Researcher: The target is a bacterial BadM/Rrf2 family transcriptional regulator: MKLTAFTDYSLRVLIYLAADPDRRATIAEICRAFDIKENHLTKVVHHLGKRGWVATTRGKGGGLVLAKAASEICVGHVVRDTEGQAAPAECFAQEESSCAIVSCCRLKGVLAEAVKAFYAVLDRYTLADITRNPRELAGILHIHRPQVATAIA

The starting minibinder is: DEEFDEEFDRMHDTSKRRFTRLLRRKRRRGELSDDLAFATTDEGINFAWELFFLEALDGGMEEFEAFLAQ

Folding the sequences together gives this model.
């Protein structure tokens, strides 16, 4: 199974914000940290905002923050939100599959079980669980920022 | 990726250029409104762009276009 780029970027935005939750971030700085195109991340952030995962604060000192505590953000819920109705195989994607043996084939049931297990694992984790070392993570993510200019100036 | 279409990309890039140019002009002329007073640097202008464009996407495109026409 392969997660979409949209889901991948969504998780990266959330991880970035969880690594330093007291600090507000910009789209531009997250793009630099992960080498993601700004137009792509803007679309991701807009979706996450509409779904209630992130919030924006206006004015001086504003920016992007998590809309709820990292411990309240279920990874499985985020992935469902950003993957939508994605199916693991063609026989799931359409009412009438192009697979000639779909009515006799147990493959659909086996794949449904695999998808259920996939989300059952993700449902056991929160964003806080996957960012348990926030200080170390924040250090790694901030290596690609112009901190030297800020700290020295 | 098919979820990131070229029409959106063009709109994003065009809108960003227009917004940035407009705010740089307003900054030079001392015409920044109170809600944009923080946009005194290029970084501040980019942050203002992010917020304005997110609002435009959330149903405010007509107001955004009117702002760009100034």
């Amino acid at each position: 199974m392969k997660l979409t780029a949209f889901t991948d970027y969504s998780l990266r935005v959330l991880i970035y914000l969880a690594a330093d939750p007291d600090r507000r971030a910009t789209i531009a700085e997250i793009c630099r940290a992960f080498d993601i195109k700004e137009n792509h991340l803007t679309k991701v952030v807009h979706h996450l905002g509409k779904r209630g995962w992130v919030a924006t604060t206006r004015g001086k000192g504003g920016g992007l923050v998590l809309a709820k505590a990292a411990s309240e953000i279920c990874v499985g819920h985020v992935v469902r939100d950003t993957e939508g109705q994605a199916a693991p195989a063609e026989c799931f994607a359409q009412e009438e599959s192009s697979c000639a043996i779909v009515s006799c084939c147990r493959l659909k049931g086996v794949l449904a079980e695999a998808v259920k297990a996939f989300y059952a694992v993700l449902d056991r984790y929160t964003l806080a669980d996957i960012t348990r070392n926030p200080r170390e993570l924040a250090g790694i993510l901030h290596i690609h920022r112009p901190q030297v200019a800020t700290a020295i100036a | 990726d098919e979820e990131f279409d070229e029409e959106f990309d063009r709109m994003h890039d065009t809108s960003k250029r227009r917004f940035t140019r407009l705010l740089r002009r307003k900054r030079r002329r001392g015409e920044l409104s109170d809600d944009l007073a923080f946009a005194t640097t290029d970084e501040g202008i980019n942050f203002a762009w992010e917020l304005f464009f997110l609002e435009a996407l959330d149903g405010g495109m007509e107001e955004f276009e009117a702002f760009l026409a100034q």

Modeller: Every structure and binding effect here is a computational prediction, not a measurement.

Researcher: Does phenylalanine in place of the binder's Leu54 hold the target more firmly?

Modeller: No, far less firmly, by prediction. Leu54, in helix 2, sits against target Ile27, Val45 and His46. With phenylalanine, no reliable pose emerges, perhaps because the ring is too bulky. Leucine stays.

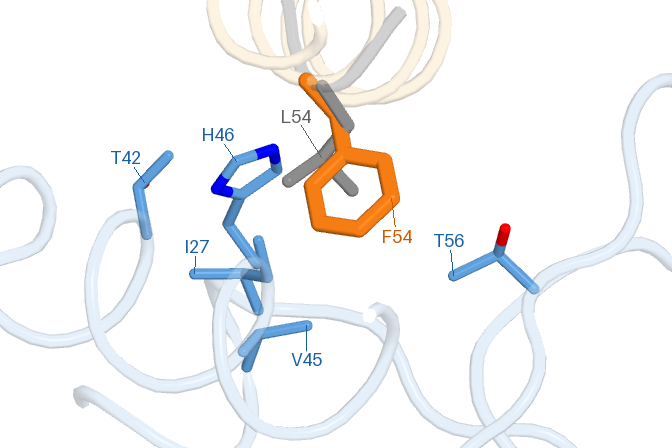
Phenylalanine in place of Leu54 near target Ile27, Val45 and His46, with the old side chain gray, the new orange and target residues blue. Throughout, dashed lines are the polar contacts of just the one model drawn; only those that persist from model to model count as bonds in the text.

Researcher: Should I worry about serine in place of Asp1?

Modeller: No, predicted binding improves, and serine is carried forward. The terminal aspartate only grazes target Ala5 and Phe6, and serine has no lasting contact, so the contacts don't explain the gain.

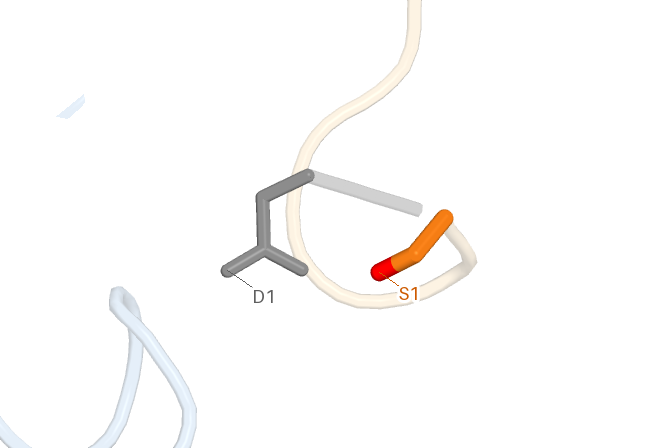
Serine in place of Asp1, with the old binder overlaid on the new pose.

Researcher: With tyrosine in place of His12, histidine in place of Glu50 and aspartate in place of Glu55, how does binding compare?

Modeller: It is predicted to beat the best design so far, so all three stay. Tyr12, in helix 1, keeps the packing against target Glu38, Asn39 and Thr42. His50 gives up hydrogen bonds to the target backbone but bonds to Glu38, plausibly relieving repulsion between two acids. Asp55 retains the salt bridge to target Arg58, and binder Asn46 gains a hydrogen bond to Glu38. No substitution can be credited alone.

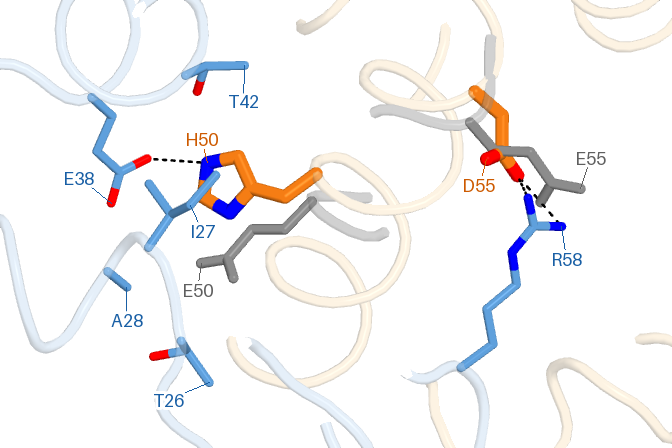
Histidine in place of Glu50 and aspartate in place of Glu55, near target Ile27, Glu38 and Arg58.

Researcher: Does leucine in place of Phe4 count as a gain in binding?

Modeller: No, as a predicted loss. From the opening loop, Phe4 nestles among target Ala5, Phe6, Tyr9, His40 and Val44. Leucine makes no stable contact, suggesting this largely hydrophobic patch needs the broad ring, which stays.

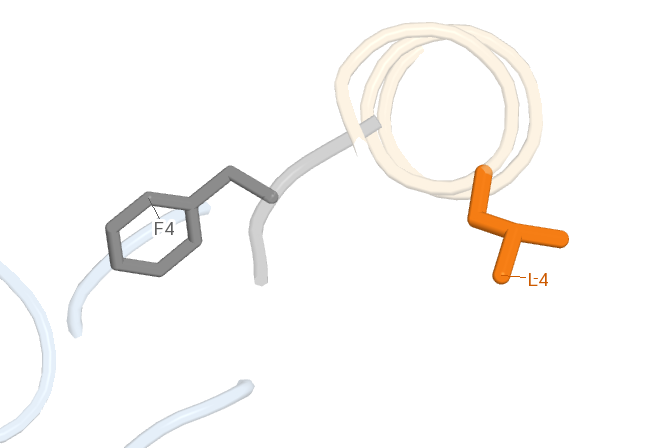
Leucine in place of Phe4, with the old binder overlaid on the new pose.

Researcher: Do glutamine in place of Tyr12, tryptophan in place of Phe38 and methionine in place of Asn46 tighten binding?

Modeller: No, modelled binding is far weaker, and none is kept. Gln12 hydrogen-bonds to target Thr42 but stops packing against Glu38, Met46 loses the hydrogen bond to that glutamate, and Trp38, in a loop, keeps target Gly59 but loses Ile152. The looser hold on Glu38 may contribute.

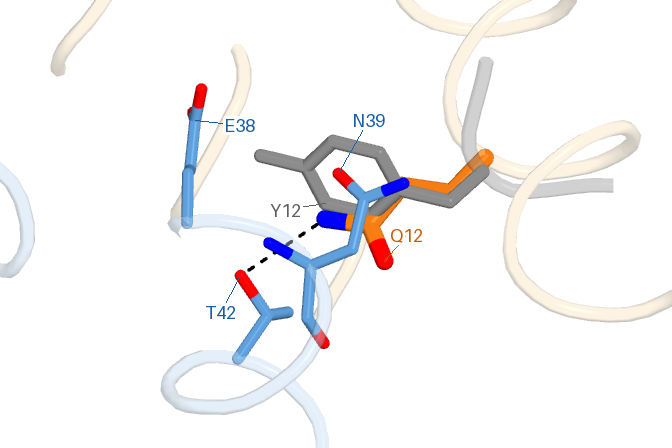
Glutamine in place of Tyr12, near target Glu38, Asn39 and Thr42.

Researcher: Is glutamate in place of Ala48 cause for concern?

Modeller: No, predicted binding is about the same. Neither side chain at this helix 2 position steadily touches the target, which probably explains the tolerance. Alanine stays.

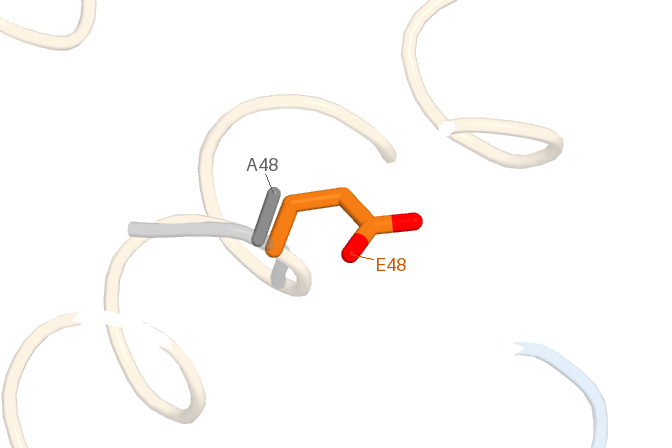
Glutamate in place of Ala48.

Researcher: How does the binder fare with glycine in place of Tyr12, leucine in place of Asn46 and methionine in place of Phe47?

Modeller: Far worse in prediction, with no dependable pose, so all are dropped. The trial removes the tyrosine's packing, the asparagine's bond to target Glu38 and the ring lying against target Thr26, Gly62 and Gly63. Glycine may also destabilize helix 1.

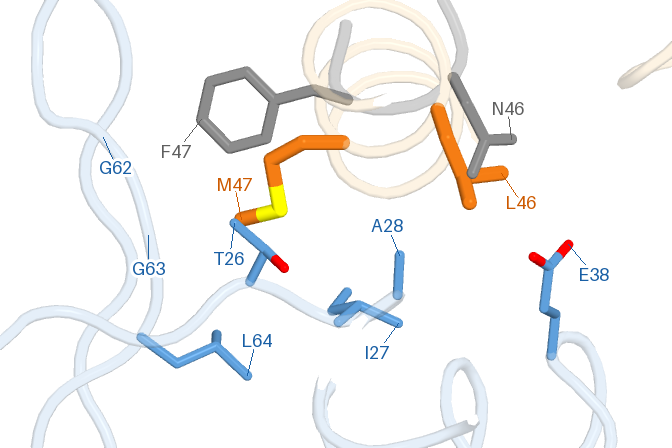
Methionine in place of Phe47 and leucine in place of Asn46, near target Thr26, Glu38 and Gly62.

Researcher: Is there a gain from leucine in place of Phe4, asparagine in place of Asp9 and aspartate in place of Glu43?

Modeller: No, a large computed loss, and none stays. Leu4 again lets go of the hydrophobic patch. Asn9 preserves the hydrogen bond to target Asn39, and Asp43 loses only a glancing contact. The contacts don't clearly explain why the loss exceeds leucine's alone.

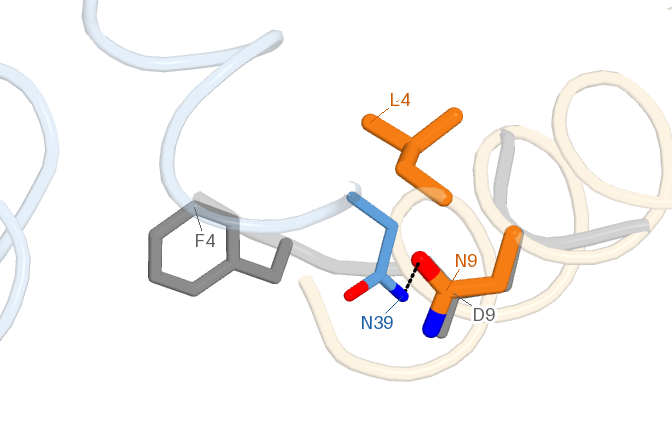
Leucine in place of Phe4 and asparagine in place of Asp9, with target Asn39 and the old binder overlaid on the new pose.

Researcher: Does alanine in place of His50 give a firmer hold?

Modeller: No, a far weaker one is predicted, with no trustworthy pose. Histidine fits against target Ile27 and Glu38 and hydrogen-bonds to the latter. A methyl group is probably too small for that space, so His50 stays.

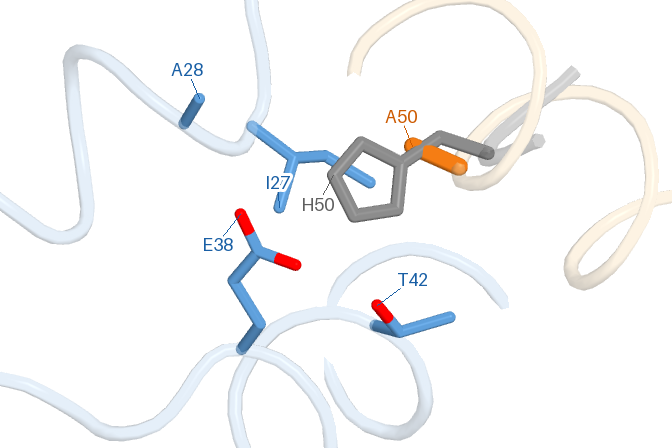
Alanine in place of His50, near target Ile27 and Glu38.

Researcher: Should I worry about alanine in place of Glu2, leucine in place of Tyr12 and leucine in place of Ala48?

Modeller: Yes, binding is predicted to worsen greatly, and none is kept. Ala2 loses the packing against target Phe6 and His47, while Leu12 reaches Asn39 but no longer Glu38 or Thr42. Position 48 remains off the interface, making the other two likelier causes.

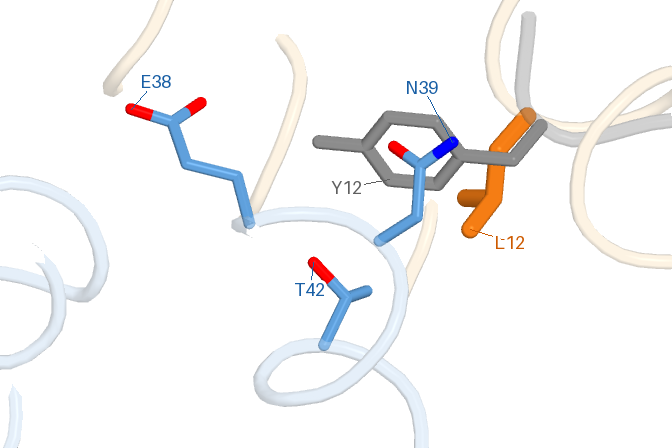
Leucine in place of Tyr12, near target Glu38, Asn39 and Thr42.

Researcher: How does binding compare with glutamine in place of Phe47, alanine in place of Leu54 and glutamine in place of Asp55?

Modeller: It is modelled as far worse, so these are discarded. The pose shifts, and Gln47 bonds to the backbone of target Gly59. However, the short Ala54 loses target Thr42 and Val45, and the neutral Gln55 forfeits the Arg58 salt bridge.

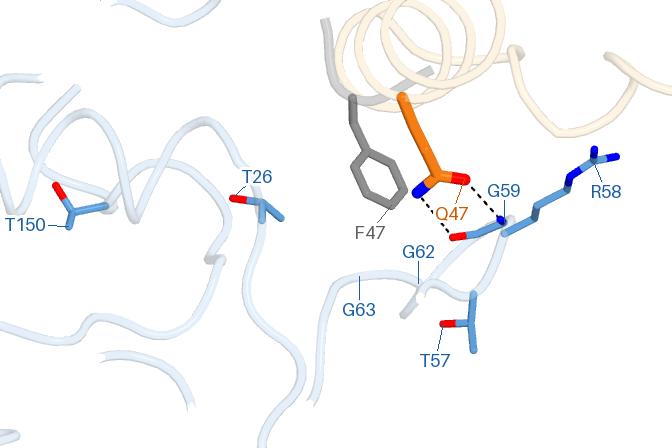
Glutamine in place of Phe47, near target Thr26, Gly59 and Gly62.

Researcher: Do histidine in place of Glu2, tyrosine in place of Phe47 and asparagine in place of Asp58 amount to a gain?

Modeller: No, the prediction is roughly neutral, and they aren't adopted. His2 adds contact with target Thr82, Tyr47 hydrogen-bonds to the target backbone at Gly59 and Gly62, and Asn58 bonds to target His46. These bonds may merely replace ones to water.

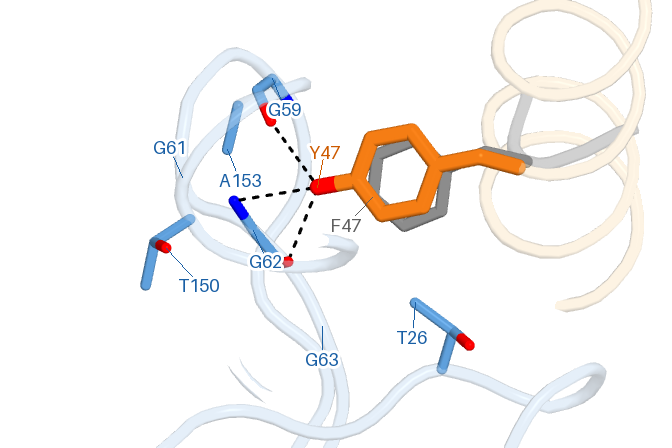
Tyrosine in place of Phe47, near target Thr26, Gly59 and Gly62.

Researcher: Is the target held more firmly with methionine in place of Tyr12 and aspartate in place of Phe47?

Modeller: No, less firmly, as computed, so the pair is set aside. Met12 loses target Glu38, and Asp47 keeps target Thr26 but leaves Gly62 and Gly63. The pose moves, and binder Asp5 loses its salt bridge to target Lys43.

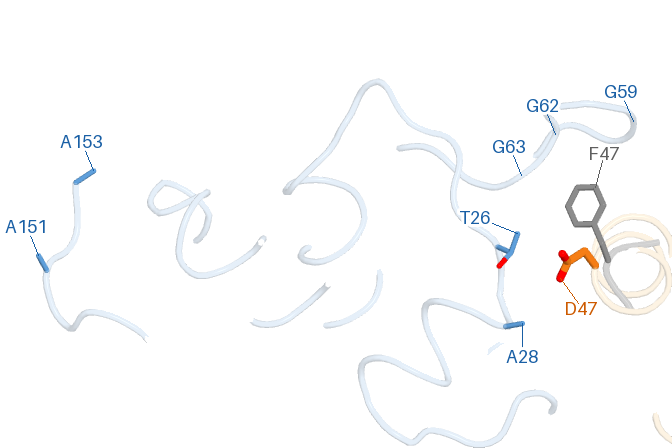
Aspartate in place of Phe47, near target Thr26, Gly62 and Gly63.

Researcher: Should aspartate in place of Phe47 with methionine in place of Phe52 concern me?

Modeller: No, binding is expected to improve, and both enter the best design so far. Asp47 again touches only target Thr26. Met52, in helix 2, rests against target Arg58, whereas Phe52 has no steady partner, and binder Asp35 gains a salt bridge to that arginine. This may outweigh His50's lost hydrogen bond, though neither substitution is tested alone.

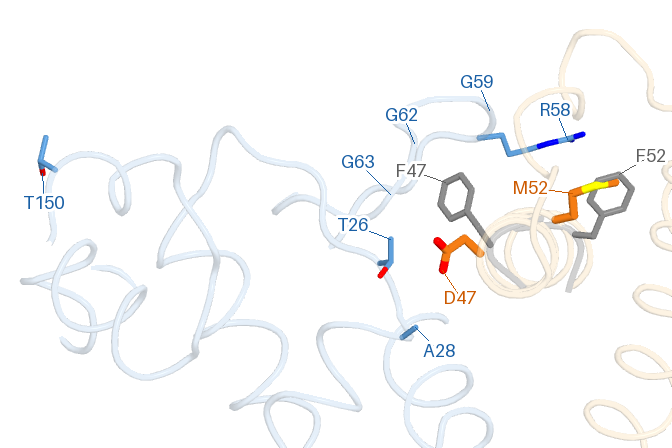
Aspartate in place of Phe47 and methionine in place of Phe52, near target Thr26 and Arg58.

Researcher: With isoleucine in place of Phe38 and methionine in place of Asp55, how does the binder compare?

Modeller: It is predicted to bind worse, so neither stays. Ile38 loses the ring's contacts with target Gly59 and Lys60. Met55 still lies against target Arg58 but, being uncharged, cannot form the salt bridge. Either could matter.

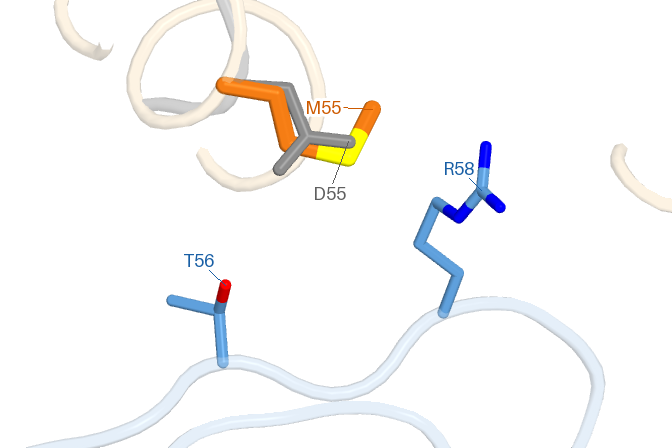
Methionine in place of Asp55, near target Thr56 and Arg58.

Researcher: Does binding gain from proline in place of Phe4, threonine in place of Phe8 and glutamate in place of Leu57?

Modeller: No, it falls sharply in prediction, without a credible pose, and all are rejected. The likely cost is hydrophobic packing: Phe4 in its patch, Phe8 against target Thr42 and Lys43, and Leu57 against target His46.

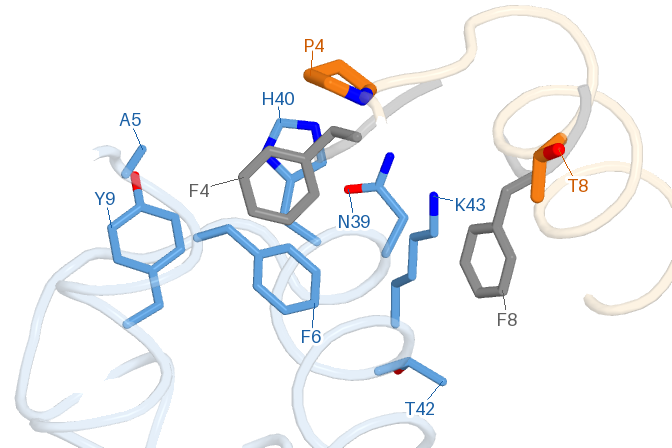
Proline in place of Phe4 and threonine in place of Phe8, overlaid on the earlier pose near target Phe6, Tyr9 and Lys43.

Researcher: Does methionine in place of Tyr12, by itself, strengthen the hold?

Modeller: No, the modelled hold is far weaker. Methionine keeps target Asn39 and Thr42 but loses Glu38, and binder Glu2 loses its packing too. Glutamine and leucine also miss Glu38, whereas histidine reaches it, suggesting that a ring suits this site. Tyr12 stays.

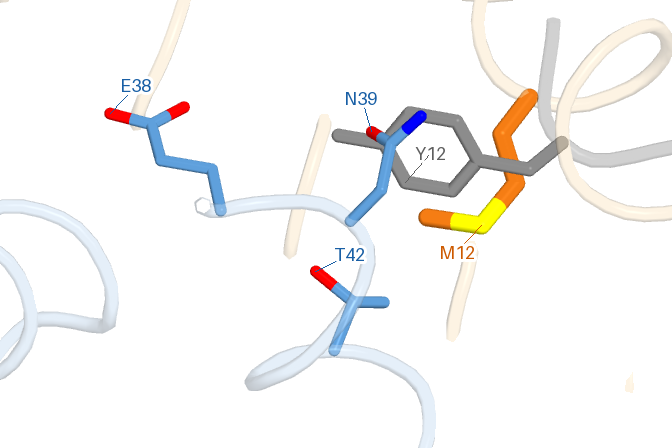
Methionine in place of Tyr12, near target Glu38, Asn39 and Thr42.

Researcher: Need I worry about glycine in place of Ser1?

Modeller: No, predicted binding hardly changes. Serine now rests against target Glu83, while glycine only brushes Thr82, Glu83 and Gly84, so that packing seems to add little. Serine remains.

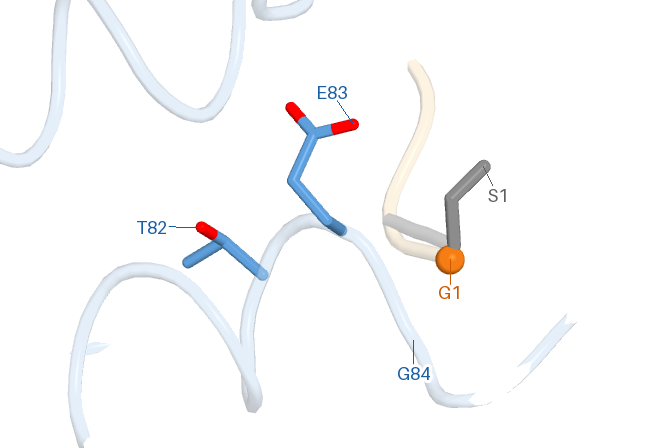
Glycine in place of Ser1, near target Thr82, Glu83 and Gly84.

Researcher: How does the binder fare with tyrosine in place of Ser1, arginine in place of Asp35 and glutamine in place of Met52?

Modeller: Far worse, by prediction, and none is kept. Tyr1 loses target Glu83, and Gln52 loses target Arg58. In the loop, Arg35 turns a salt bridge into two neighboring positive charges, which probably repel.

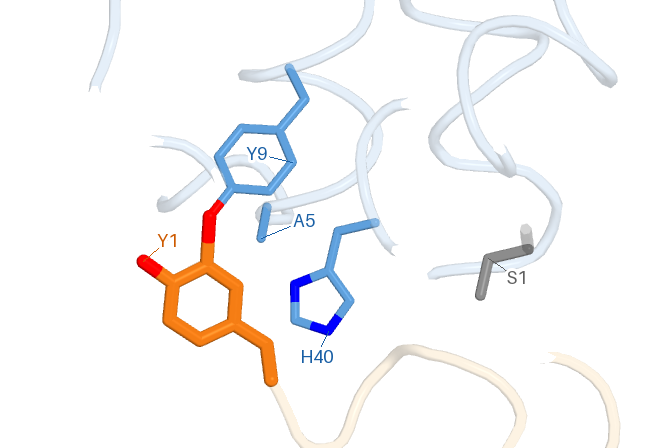
Tyrosine in place of Ser1, with target Ala5, Tyr9 and His40 and the old binder overlaid on the new pose.

Researcher: Which design is best overall?

Modeller: The one carrying Ser1, Tyr12, Asp47, His50, Met52 and Asp55, predicted to bind far better than the start: SEEFDEEFDRMYDTSKRRFTRLLRRKRRRGELSDDLAFATTDEGINDAWHLMFLDALDGGMEEFEAFLAQ

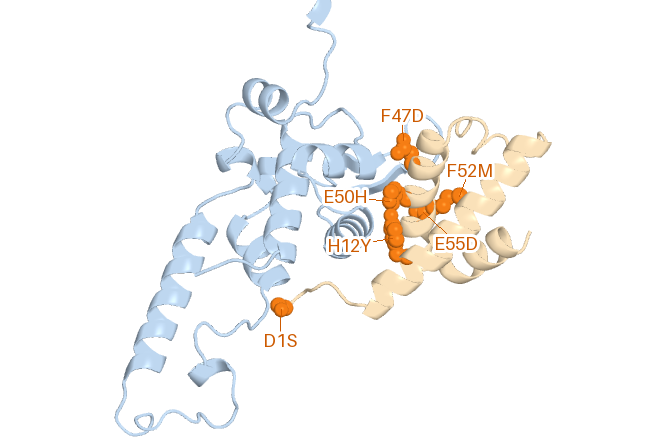
The final complex, with the target pale blue, the binder pale orange and substituted side chains as orange spheres.

Researcher: What does this target want from a binder?

Modeller: The predictions favor phenylalanine at binder position 4 for the patch around target Phe6 and Tyr9, a ring such as tyrosine at 12 and histidine at 50 beside target Glu38, and leucine at 54 against target Val45 and His46. Single substitutions support each. Combined trials, less conclusively, favor surrounding target Arg58 with acids at 35 and 55 and methionine at 52, and keeping hydrophobic packing at 8, 38 and 57.

Position 1 does well small and neutral, 48 tolerates glutamate, and 47 need not be aromatic. The predictions argue against losing the rings at 4, 12 or 50, putting a bulky ring at 54, or placing positive charge beside target Arg58.